# Substitutions in a minibinder against 6,7-dimethyl-8-ribityllumazine synthase

Our target is 6,7-dimethyl-8-ribityllumazine synthase from Gammaproteobacteria.

Target sequence: MKKNRTAARAKPASPADAKTGYAAPDKPGKNEFARTRVALLSTRWNVGIVDALRSGAKACCRDWGLPAANLVEFRAPGAYEVPLAALQLLRDGGFDGVIALGAVIRGETPHFDFVAGECARGLMQVQIKTRRPVGFGVLTVNTVEQAWARAGKGHDNKGYETAAATLEMIRLGRSLR

Starting minibinder: MEELLKEFFNDIKPELVKQGKSPKEIEKVLKALIRIAKRNGIKDEKEARKFVDLYIKDKFQKQ

Modelled complex:
Amino acid sequence: MKKNRTAARAKPASPADAKTGYAAPDKPGKNEFARTRVALLSTRWNVGIVDALRSGAKACCRDWGLPAANLVEFRAPGAYEVPLAALQLLRDGGFDGVIALGAVIRGETPHFDFVAGECARGLMQVQIKTRRPVGFGVLTVNTVEQAWARAGKGHDNKGYETAAATLEMIRLGRSLR
Amino acid sequence: MEELLKEFFNDIKPELVKQGKSPKEIEKVLKALIRIAKRNGIKDEKEARKFVDLYIKDKFQKQ
């Protein structure tokens, strides 16, 4: 039998639902994150890009109802140091999650591949060892323009997206105890 | 907004020339800067000046 075509065209739940195949998570409950503590961990290189990512992450945490006092900011020198810092924040700092932000832009040497790869692998291991999320918001791109394209004011800001993913994973972990 | 971005870029342009950037490189950077500023919703004079300064710093900063 033909597929059912009776559903009236529904309004999108948000402009984000119009994206290519993305199913947005449920909106946060009023007090869902009221006691949640999140570390916002930023690298020191590419200060303009990283500041814009931090702004996006803060906007997301605000939208999701994370109290501003519960989003605590930390710095690491660069992407290579991020996995260690994230592990310490989770194990010793008592944070429920880490939003890791940075930018590694391909240069003339193989340094880019080493640093970006070890950052990604290290953060994966931190999540597995701690069973708490580390949002991977360290841009790994070929050009400054590519990085800035992901650092705008909208919800497609990589910092915003990373914060949302981190909070969603905190939610998931809670639902599983 | 485009005119404001160009004005602030012109303040930095002499430094780019001193660094050996070609006229073609400089024009390419300006065009990209304007495109990204529009995409990122830069709205007022203070934001425009800050964005130009940070964009150029990030563009030419050694990793």

Every structure and binding effect here is computed, and none has been measured.

## Round 1: F51V

We begin in the binder's third helix, where Phe51 rests against the target's Trp148, and put in valine. Relative to the starting design, our first incumbent, F51V is predicted to disfavor complex formation. The model cannot place the variant with confidence. Valine is short and branched, so it plausibly fails to reach the broad tryptophan ring. We keep phenylalanine.

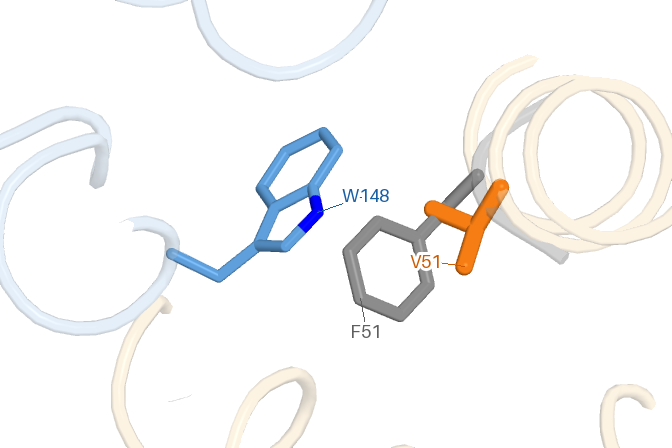
F51V is overlaid on the earlier pose, with the old side chain in gray, the new one in orange and the target's Trp148 in blue. These views use one predicted model apiece and draw its polar contacts as dashes; some don't hold up in repeat predictions, and the text doesn't count them.

## Round 2: K62L/Q63Y

Now look at the binder's tail, where Lys62 grazes the target's Trp45 and Gln63 hydrogen-bonds to its Asn46. We make them leucine and tyrosine. In the prediction, K62L/Q63Y weakens binding. No reliable pose emerges. Losing the hydrogen bond may matter, but we cannot separate the two substitutions, and both are dropped.

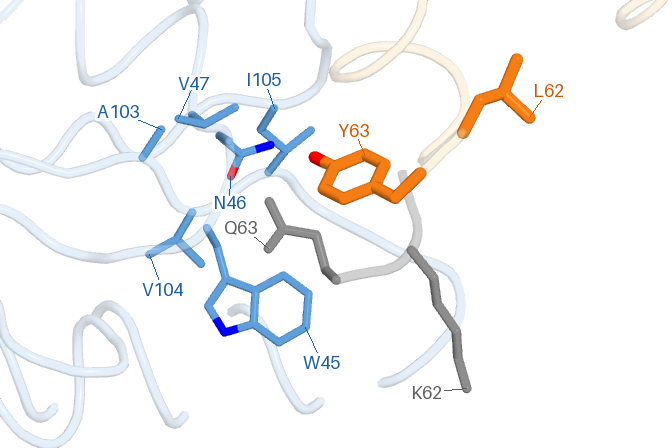
K62L/Q63Y is overlaid on the earlier pose near target residues including Trp45, Asn46 and Val47.

## Round 3: E47L

Glu47, in the binder's third helix, forms a salt bridge with the target's Lys153. Suppose we make it leucine. For E47L, the model expects binding to fall. The new contacts are uncertain, but leucine has no charge to offer a lysine, which is a likely cost. Glutamate stays.

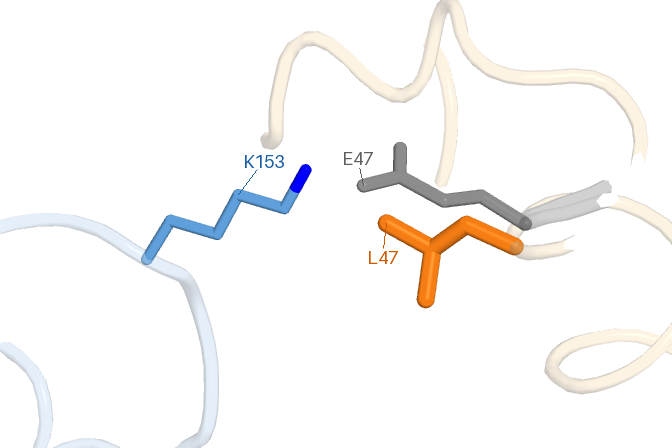
E47L is laid onto the earlier pose beside the target's Lys153.

## Round 4: R39I/N40E

In the second helix, we change Arg39 to isoleucine and Asn40 to glutamate. The arginine touches the target's Ala149, hydrogen-bonds to its backbone and pairs with target Asp156. The asparagine bonds to the target backbone at Trp148 and lies against Gly152.

The R39I/N40E variant is predicted to lose affinity. Without a dependable pose, we can only reason that removing two hydrogen-bond donors and adding negative charge near an aspartate suits this patch poorly. The starting design remains the incumbent.

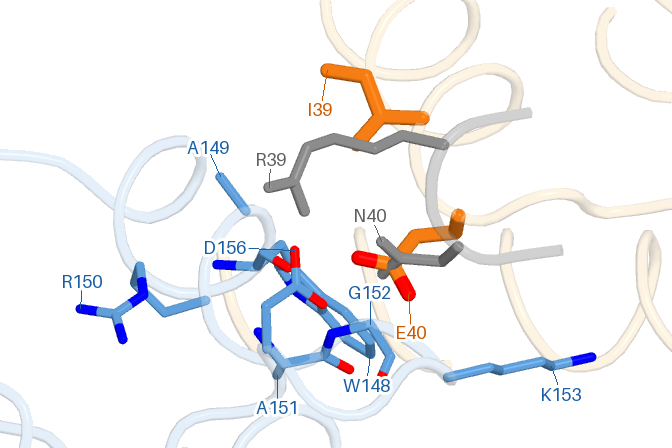
R39I/N40E is shown with target residues Trp148 through Lys153 and Asp156.

## Round 5: P14A/N40H

Next, Pro14, which sits in the binder's first helix without any steady target contact, becomes alanine. Asn40, beside the target's Trp148 and Gly152, becomes histidine. For P14A/N40H, the computed result is tighter binding, and this becomes the incumbent.

His40 lies against the target's Trp148, Ala151 and Gly152, bonds to the Ala151 backbone, and uses its own backbone to bond to Lys153. Elsewhere, binder Ile36 and Tyr55 reach target Glu145 and Val144 respectively, and Arg39 takes up a backbone bond with Lys153, while binder Gly41 and Gln61 lose contacts. The ring may fill this site better than an amide. Ala14 still has no steady contact but could stabilize its helix, so for now the pair shares the credit.

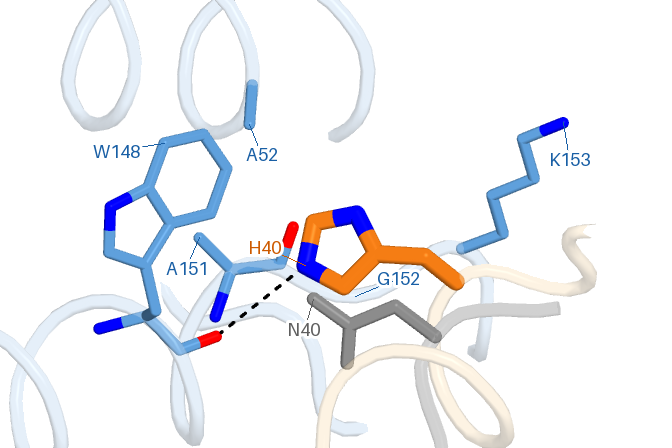
N40H is shown among the target's Ala52, Trp148, Ala151, Gly152 and Lys153.

## Round 6: D58E/K59Y

Back in the third helix, Asp58 hydrogen-bonds to the target backbone at Val47, Gly48 and Ile49, and to Trp148. Its neighbor Lys59 touches target Val144 and forms a salt bridge with Glu145. We make them glutamate and tyrosine. The model suggests that D58E/K59Y probably binds worse, so we drop it. Its placement is unresolved; the longer acid, the lost charge pair or both could be responsible.

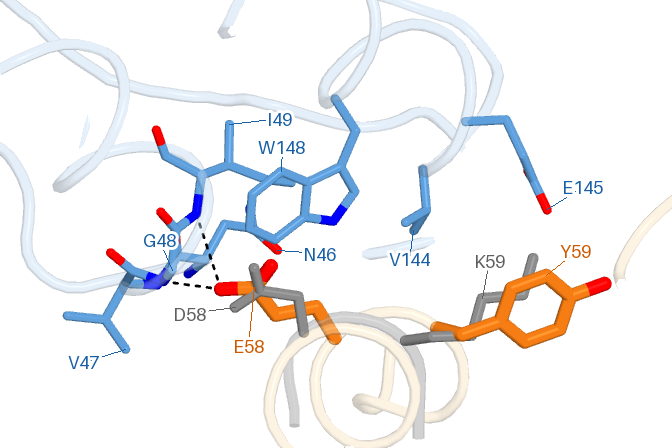
D58E/K59Y is shown with target residues Asn46 through Ile49, Val144, Glu145 and Trp148.

## Round 7: Y55H/D58E

We again lengthen Asp58, this time with histidine replacing Tyr55. That third-helix tyrosine covers the target's Val144, Glu145 and Trp148 and hydrogen-bonds to Glu145. Relative to the incumbent, Y55H/D58E is predicted to strongly disfavor complex formation. We get no trustworthy pose. A smaller ring may fail to span that surface, although this round alone cannot assign the loss. Neither change is kept.

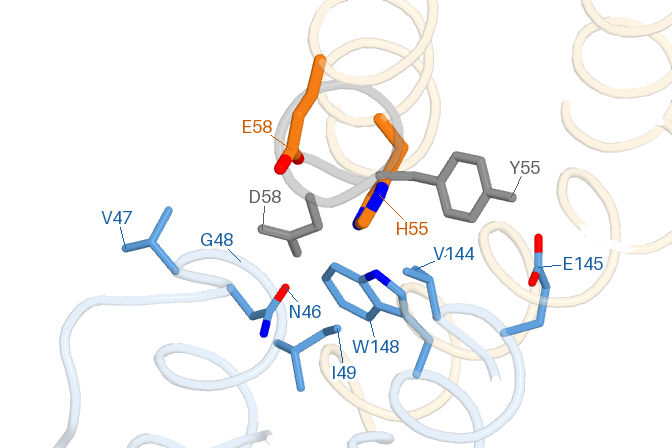
Y55H/D58E is overlaid on the earlier pose with target residues Asn46 through Ile49, Val144, Glu145 and Trp148.

## Round 8: F51M

Let us return to Phe51, against the target's Trp148, and try methionine. F51M greatly weakens predicted binding. The model settles on no clear arrangement. Methionine is long and hydrophobic, yet it loses as valine does, which suggests that the flat, rigid ring matters. Phe51 stays.

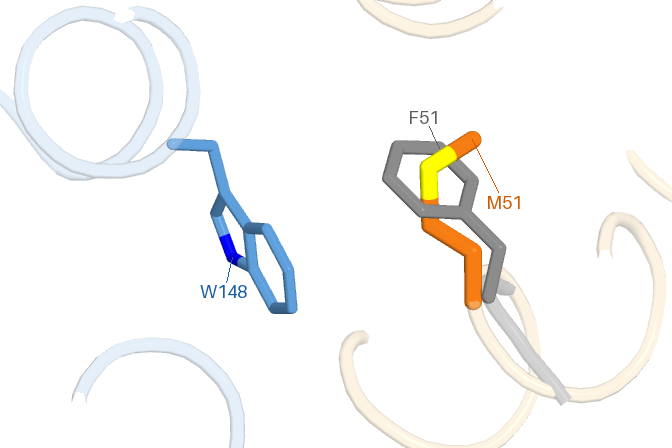
F51M is laid onto the earlier pose next to the target's Trp148.

## Round 9: Y55N

What about changing Tyr55 alone? Asparagine replaces the ring that lies across the target's Val144, Glu145 and Trp148. For Y55N, the model expects binding to fall steeply. We cannot read the new contacts reliably. Asparagine can hydrogen-bond, but it is probably too short to reproduce either the tyrosine's bond or its packing. We keep the incumbent.

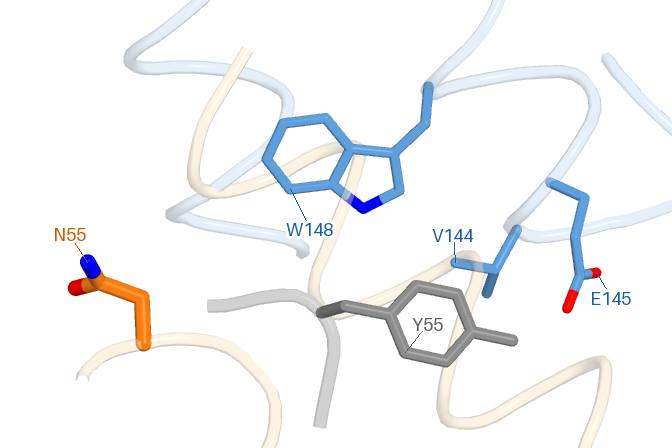
Y55N is overlaid on the earlier pose beside the target's Val144, Glu145 and Trp148.

## Round 10: I36R/L54I

Ile36, in the second helix, touches the target's Glu145, Trp148 and Ala149; Leu54, in the third, touches its Gly48 and Trp148. They become arginine and isoleucine. For I36R/L54I, the computed result is much weaker binding. There is no convincing pose to inspect. A charge in a packed site or a shifted branch point could each disturb the fit around the tryptophan, and we discard both.

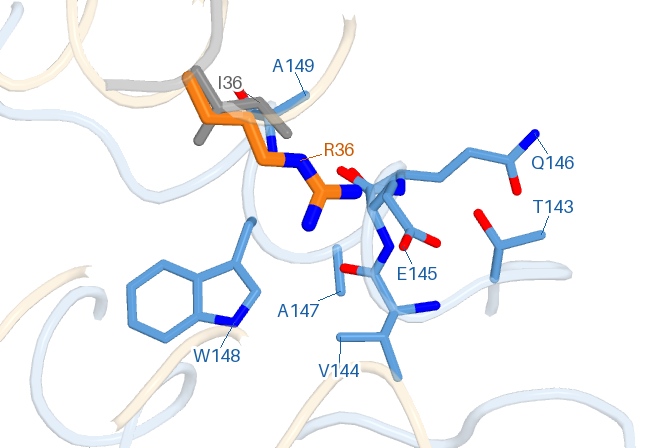
I36R is laid onto the earlier pose beside target residues Thr143 through Ala149.

## Round 11: D58E

Now we lengthen Asp58 by itself. Remember that it bonds to the target backbone from Val47 to Ile49. The D58E variant is predicted to keep roughly the incumbent's affinity, so aspartate stays.

Glu58 loses the bond to target Val47 but holds those to Gly48, Ile49 and Trp148. Either acid seems able to accept bonds from the backbone amides at the start of this helix. That points to K59Y and Y55H as the likely liabilities in rounds 6 and 7.

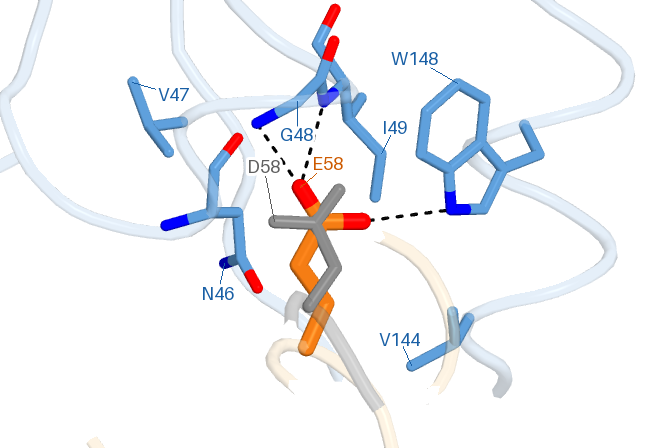
D58E is shown with target residues Asn46 through Ile49, Val144 and Trp148.

## Round 12: H40T

The binder's His40 lies against the target's Trp148, Ala151 and Gly152. We swap it for threonine. By the model's account, H40T probably binds far worse. Its pose is uncertain, but a short, branched side chain plausibly cannot reach the surface and backbone that histidine does. His40 remains.

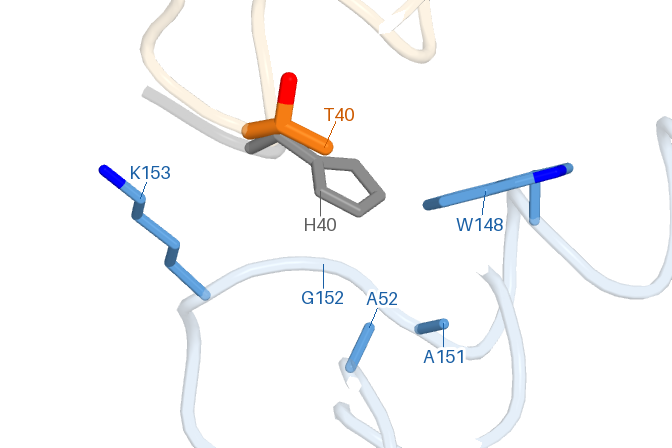
H40T is shown with the target's Ala52, Trp148, Ala151, Gly152 and Lys153.

## Round 13: I56R

Ile56, in the binder's third helix, has no steady contact with the target. It becomes arginine. Relative to the incumbent, I56R is predicted to strongly favor complex formation, and we carry it forward.

Arg56 makes no steady contact either. The only addition is binder Ala32 touching target Glu145, so the contacts do not explain a gain this large. Arginine favors helices more than isoleucine does and might steady the binder's fold, but that is conjecture.

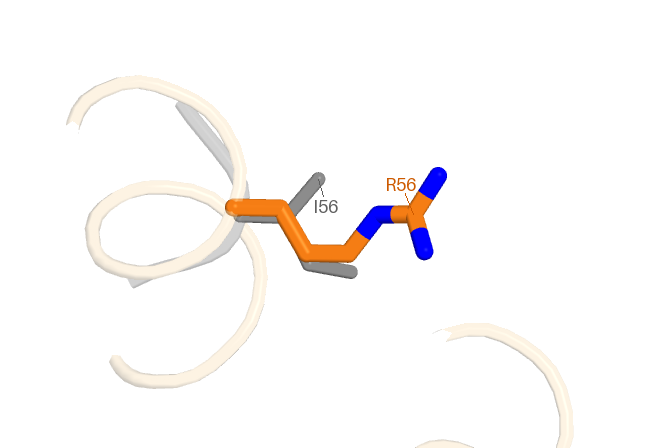
I56R is shown with no target residue close enough to be drawn.

## Round 14: H40D/Q63V

In this incumbent, His40 bonds to the backbone of target Trp148 and still touches Ala151 and Gly152, while binder Gln63 rests on target Trp45. We put in aspartate and valine. H40D/Q63V sharply weakens modelled binding and is dropped.

Asp40 engages target Lys153 instead of the histidine's partners, and Val63 has no lasting contact. Binder Ile36 also lets go of target Glu145. Losing the ring is a plausible cause, although the tail may contribute.

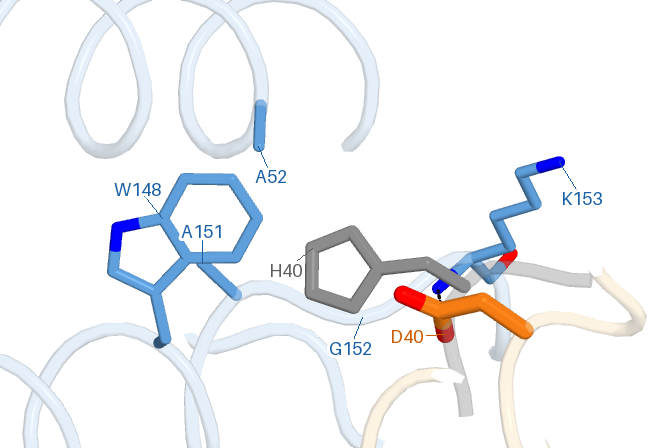
H40D is shown near the target's Ala52, Trp148, Ala151, Gly152 and Lys153.

## Round 15: R39K/H40N

Here Arg39, bonded to the target backbone at Ala149 and Lys153, becomes lysine, and His40, against target Trp148, returns to asparagine. For R39K/H40N, the model expects binding to fall, so the incumbent stands.

Lys39 forms a salt bridge with target Asp156, while Asn40 bonds only to target Lys153. The histidine's packing is gone, as are the arginine's bonds, and either loss could outweigh the new charge pair.

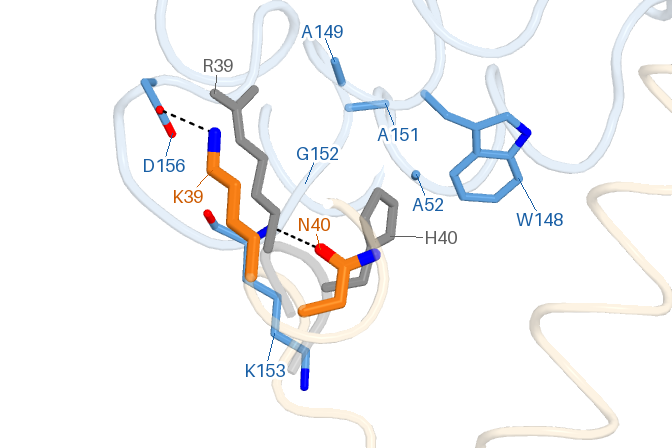
R39K/H40N is shown with target residues including Trp148, Ala149, Lys153 and Asp156.

## Round 16: R39K/Y55H

We pair the same lysine, next to target Ala149, with histidine in place of Tyr55, which spans target Val144, Glu145 and Trp148. The R39K/Y55H variant is expected to lose a great deal of affinity, and we set it aside. The model finds no firm placement. Every variant lacking Tyr55 has fared badly, so suspicion falls on losing its large ring and hydroxyl.

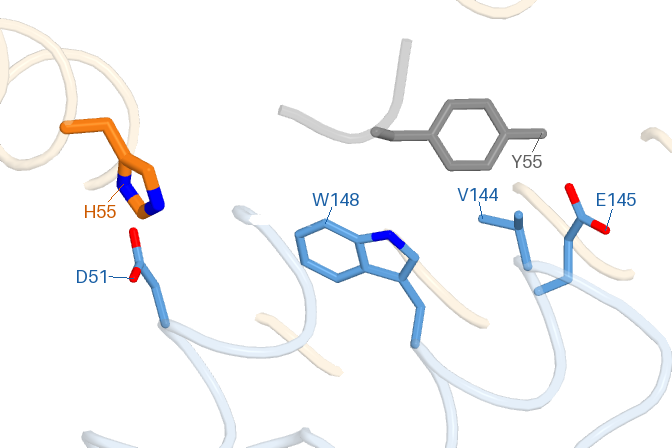
Y55H is overlaid on the earlier pose with the target's Asp51, Val144, Glu145 and Trp148.

## Round 17: L54F

The binder's Leu54 fits against the target's Gly48 and Trp148. We enlarge it to phenylalanine. For L54F, the computed result is far weaker binding. No reliable complex emerges. Packing against glycine means approaching the target backbone closely, so there may be no room for a ring. Leucine stays.

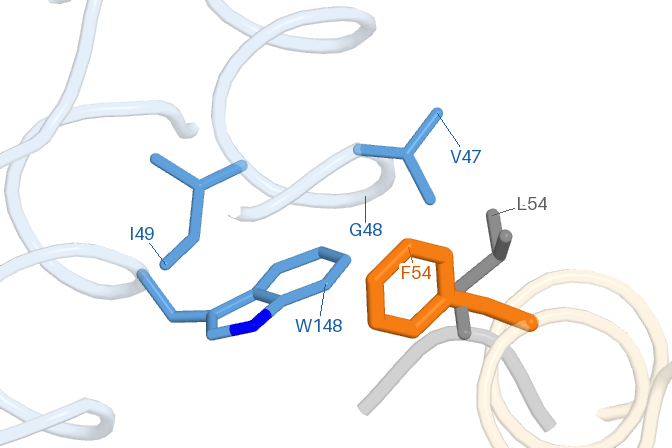
L54F is laid onto the earlier pose beside the target's Val47, Gly48, Ile49 and Trp148.

## Round 18: R39K

Now we change only Arg39, with its bonds to the target backbone at Ala149 and Lys153. The model suggests that R39K probably binds better, and it becomes the incumbent.

Lys39 touches Ala149, keeps the backbone bond with Lys153 and makes a salt bridge with target Asp156. Arginine has that bridge in the starting design but lacks it in the outgoing incumbent, so lysine may suit the present geometry better. We can now trace the losses in rounds 15 and 16 to H40N and Y55H.

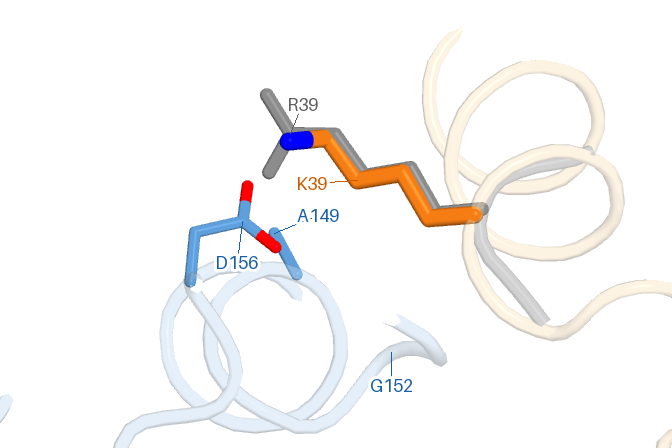
R39K is shown with the target's Ala149, Gly152 and Asp156.

## Round 19: Q63M

At the binder's tip, Gln63 rests on the target's Trp45, and we make it methionine. Relative to the incumbent, Q63M is predicted to leave complex formation essentially unaffected. Met63 lies on the same tryptophan, which seems to accept either flexible side chain. Binder Val29 meets target Glu145 and binder Glu47 pairs with target Lys153, without evident benefit. We keep glutamine.

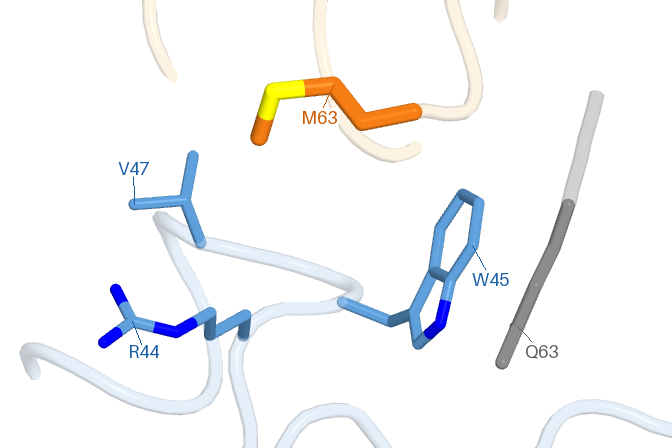
Q63M is shown with the old binder laid onto the new pose, near the target's Arg44, Trp45 and Val47.

## P14A/R39K/N40H/I56R: what this target wants

The best design overall carries these four substitutions. Its interface is modelled with confidence, and it is predicted to bind far better than the start.

Final sequence: MEELLKEFFNDIKAELVKQGKSPKEIEKVLKALIRIAKKHGIKDEKEARKFVDLYRKDKFQKQ

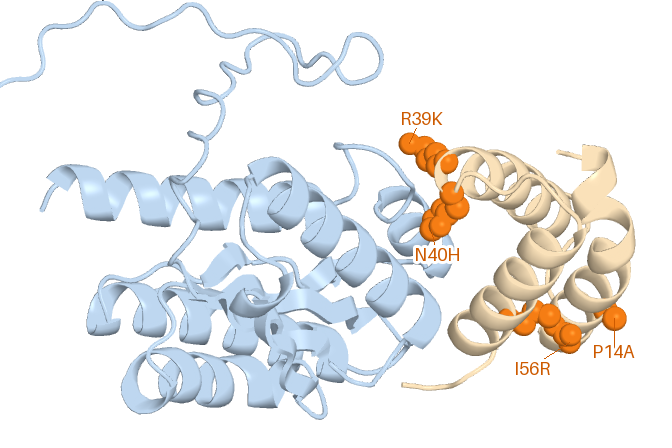
The final complex shows the target in pale blue, the binder in pale orange and the side chains that differ from the start as orange spheres.

So what do the predictions favor? Above all, they favor a close fit around the target's Trp148, supplied by the binder's Ile36, His40, Phe51, Leu54 and Tyr55. That means an aromatic ring at 51, leucine at 54, a tyrosine at 55 that also bonds to target Glu145, and a histidine at 40 that both packs and bonds to the target backbone.

Around that center, they favor matched polar groups: either acid at 58 for the target helix beginning at Val47, lysine at 59 for target Glu145, and lysine at 39 for target Asp156. Away from the interface, arginine at 56 is strongly favored for reasons we cannot establish, while alanine at 14 is never tested alone.

The predictions argue against smaller or nonaromatic replacements at 51 and 55, a bulky ring at 54, short polar side chains at 40, and trading the charges at 47 or 59 for hydrophobic bulk.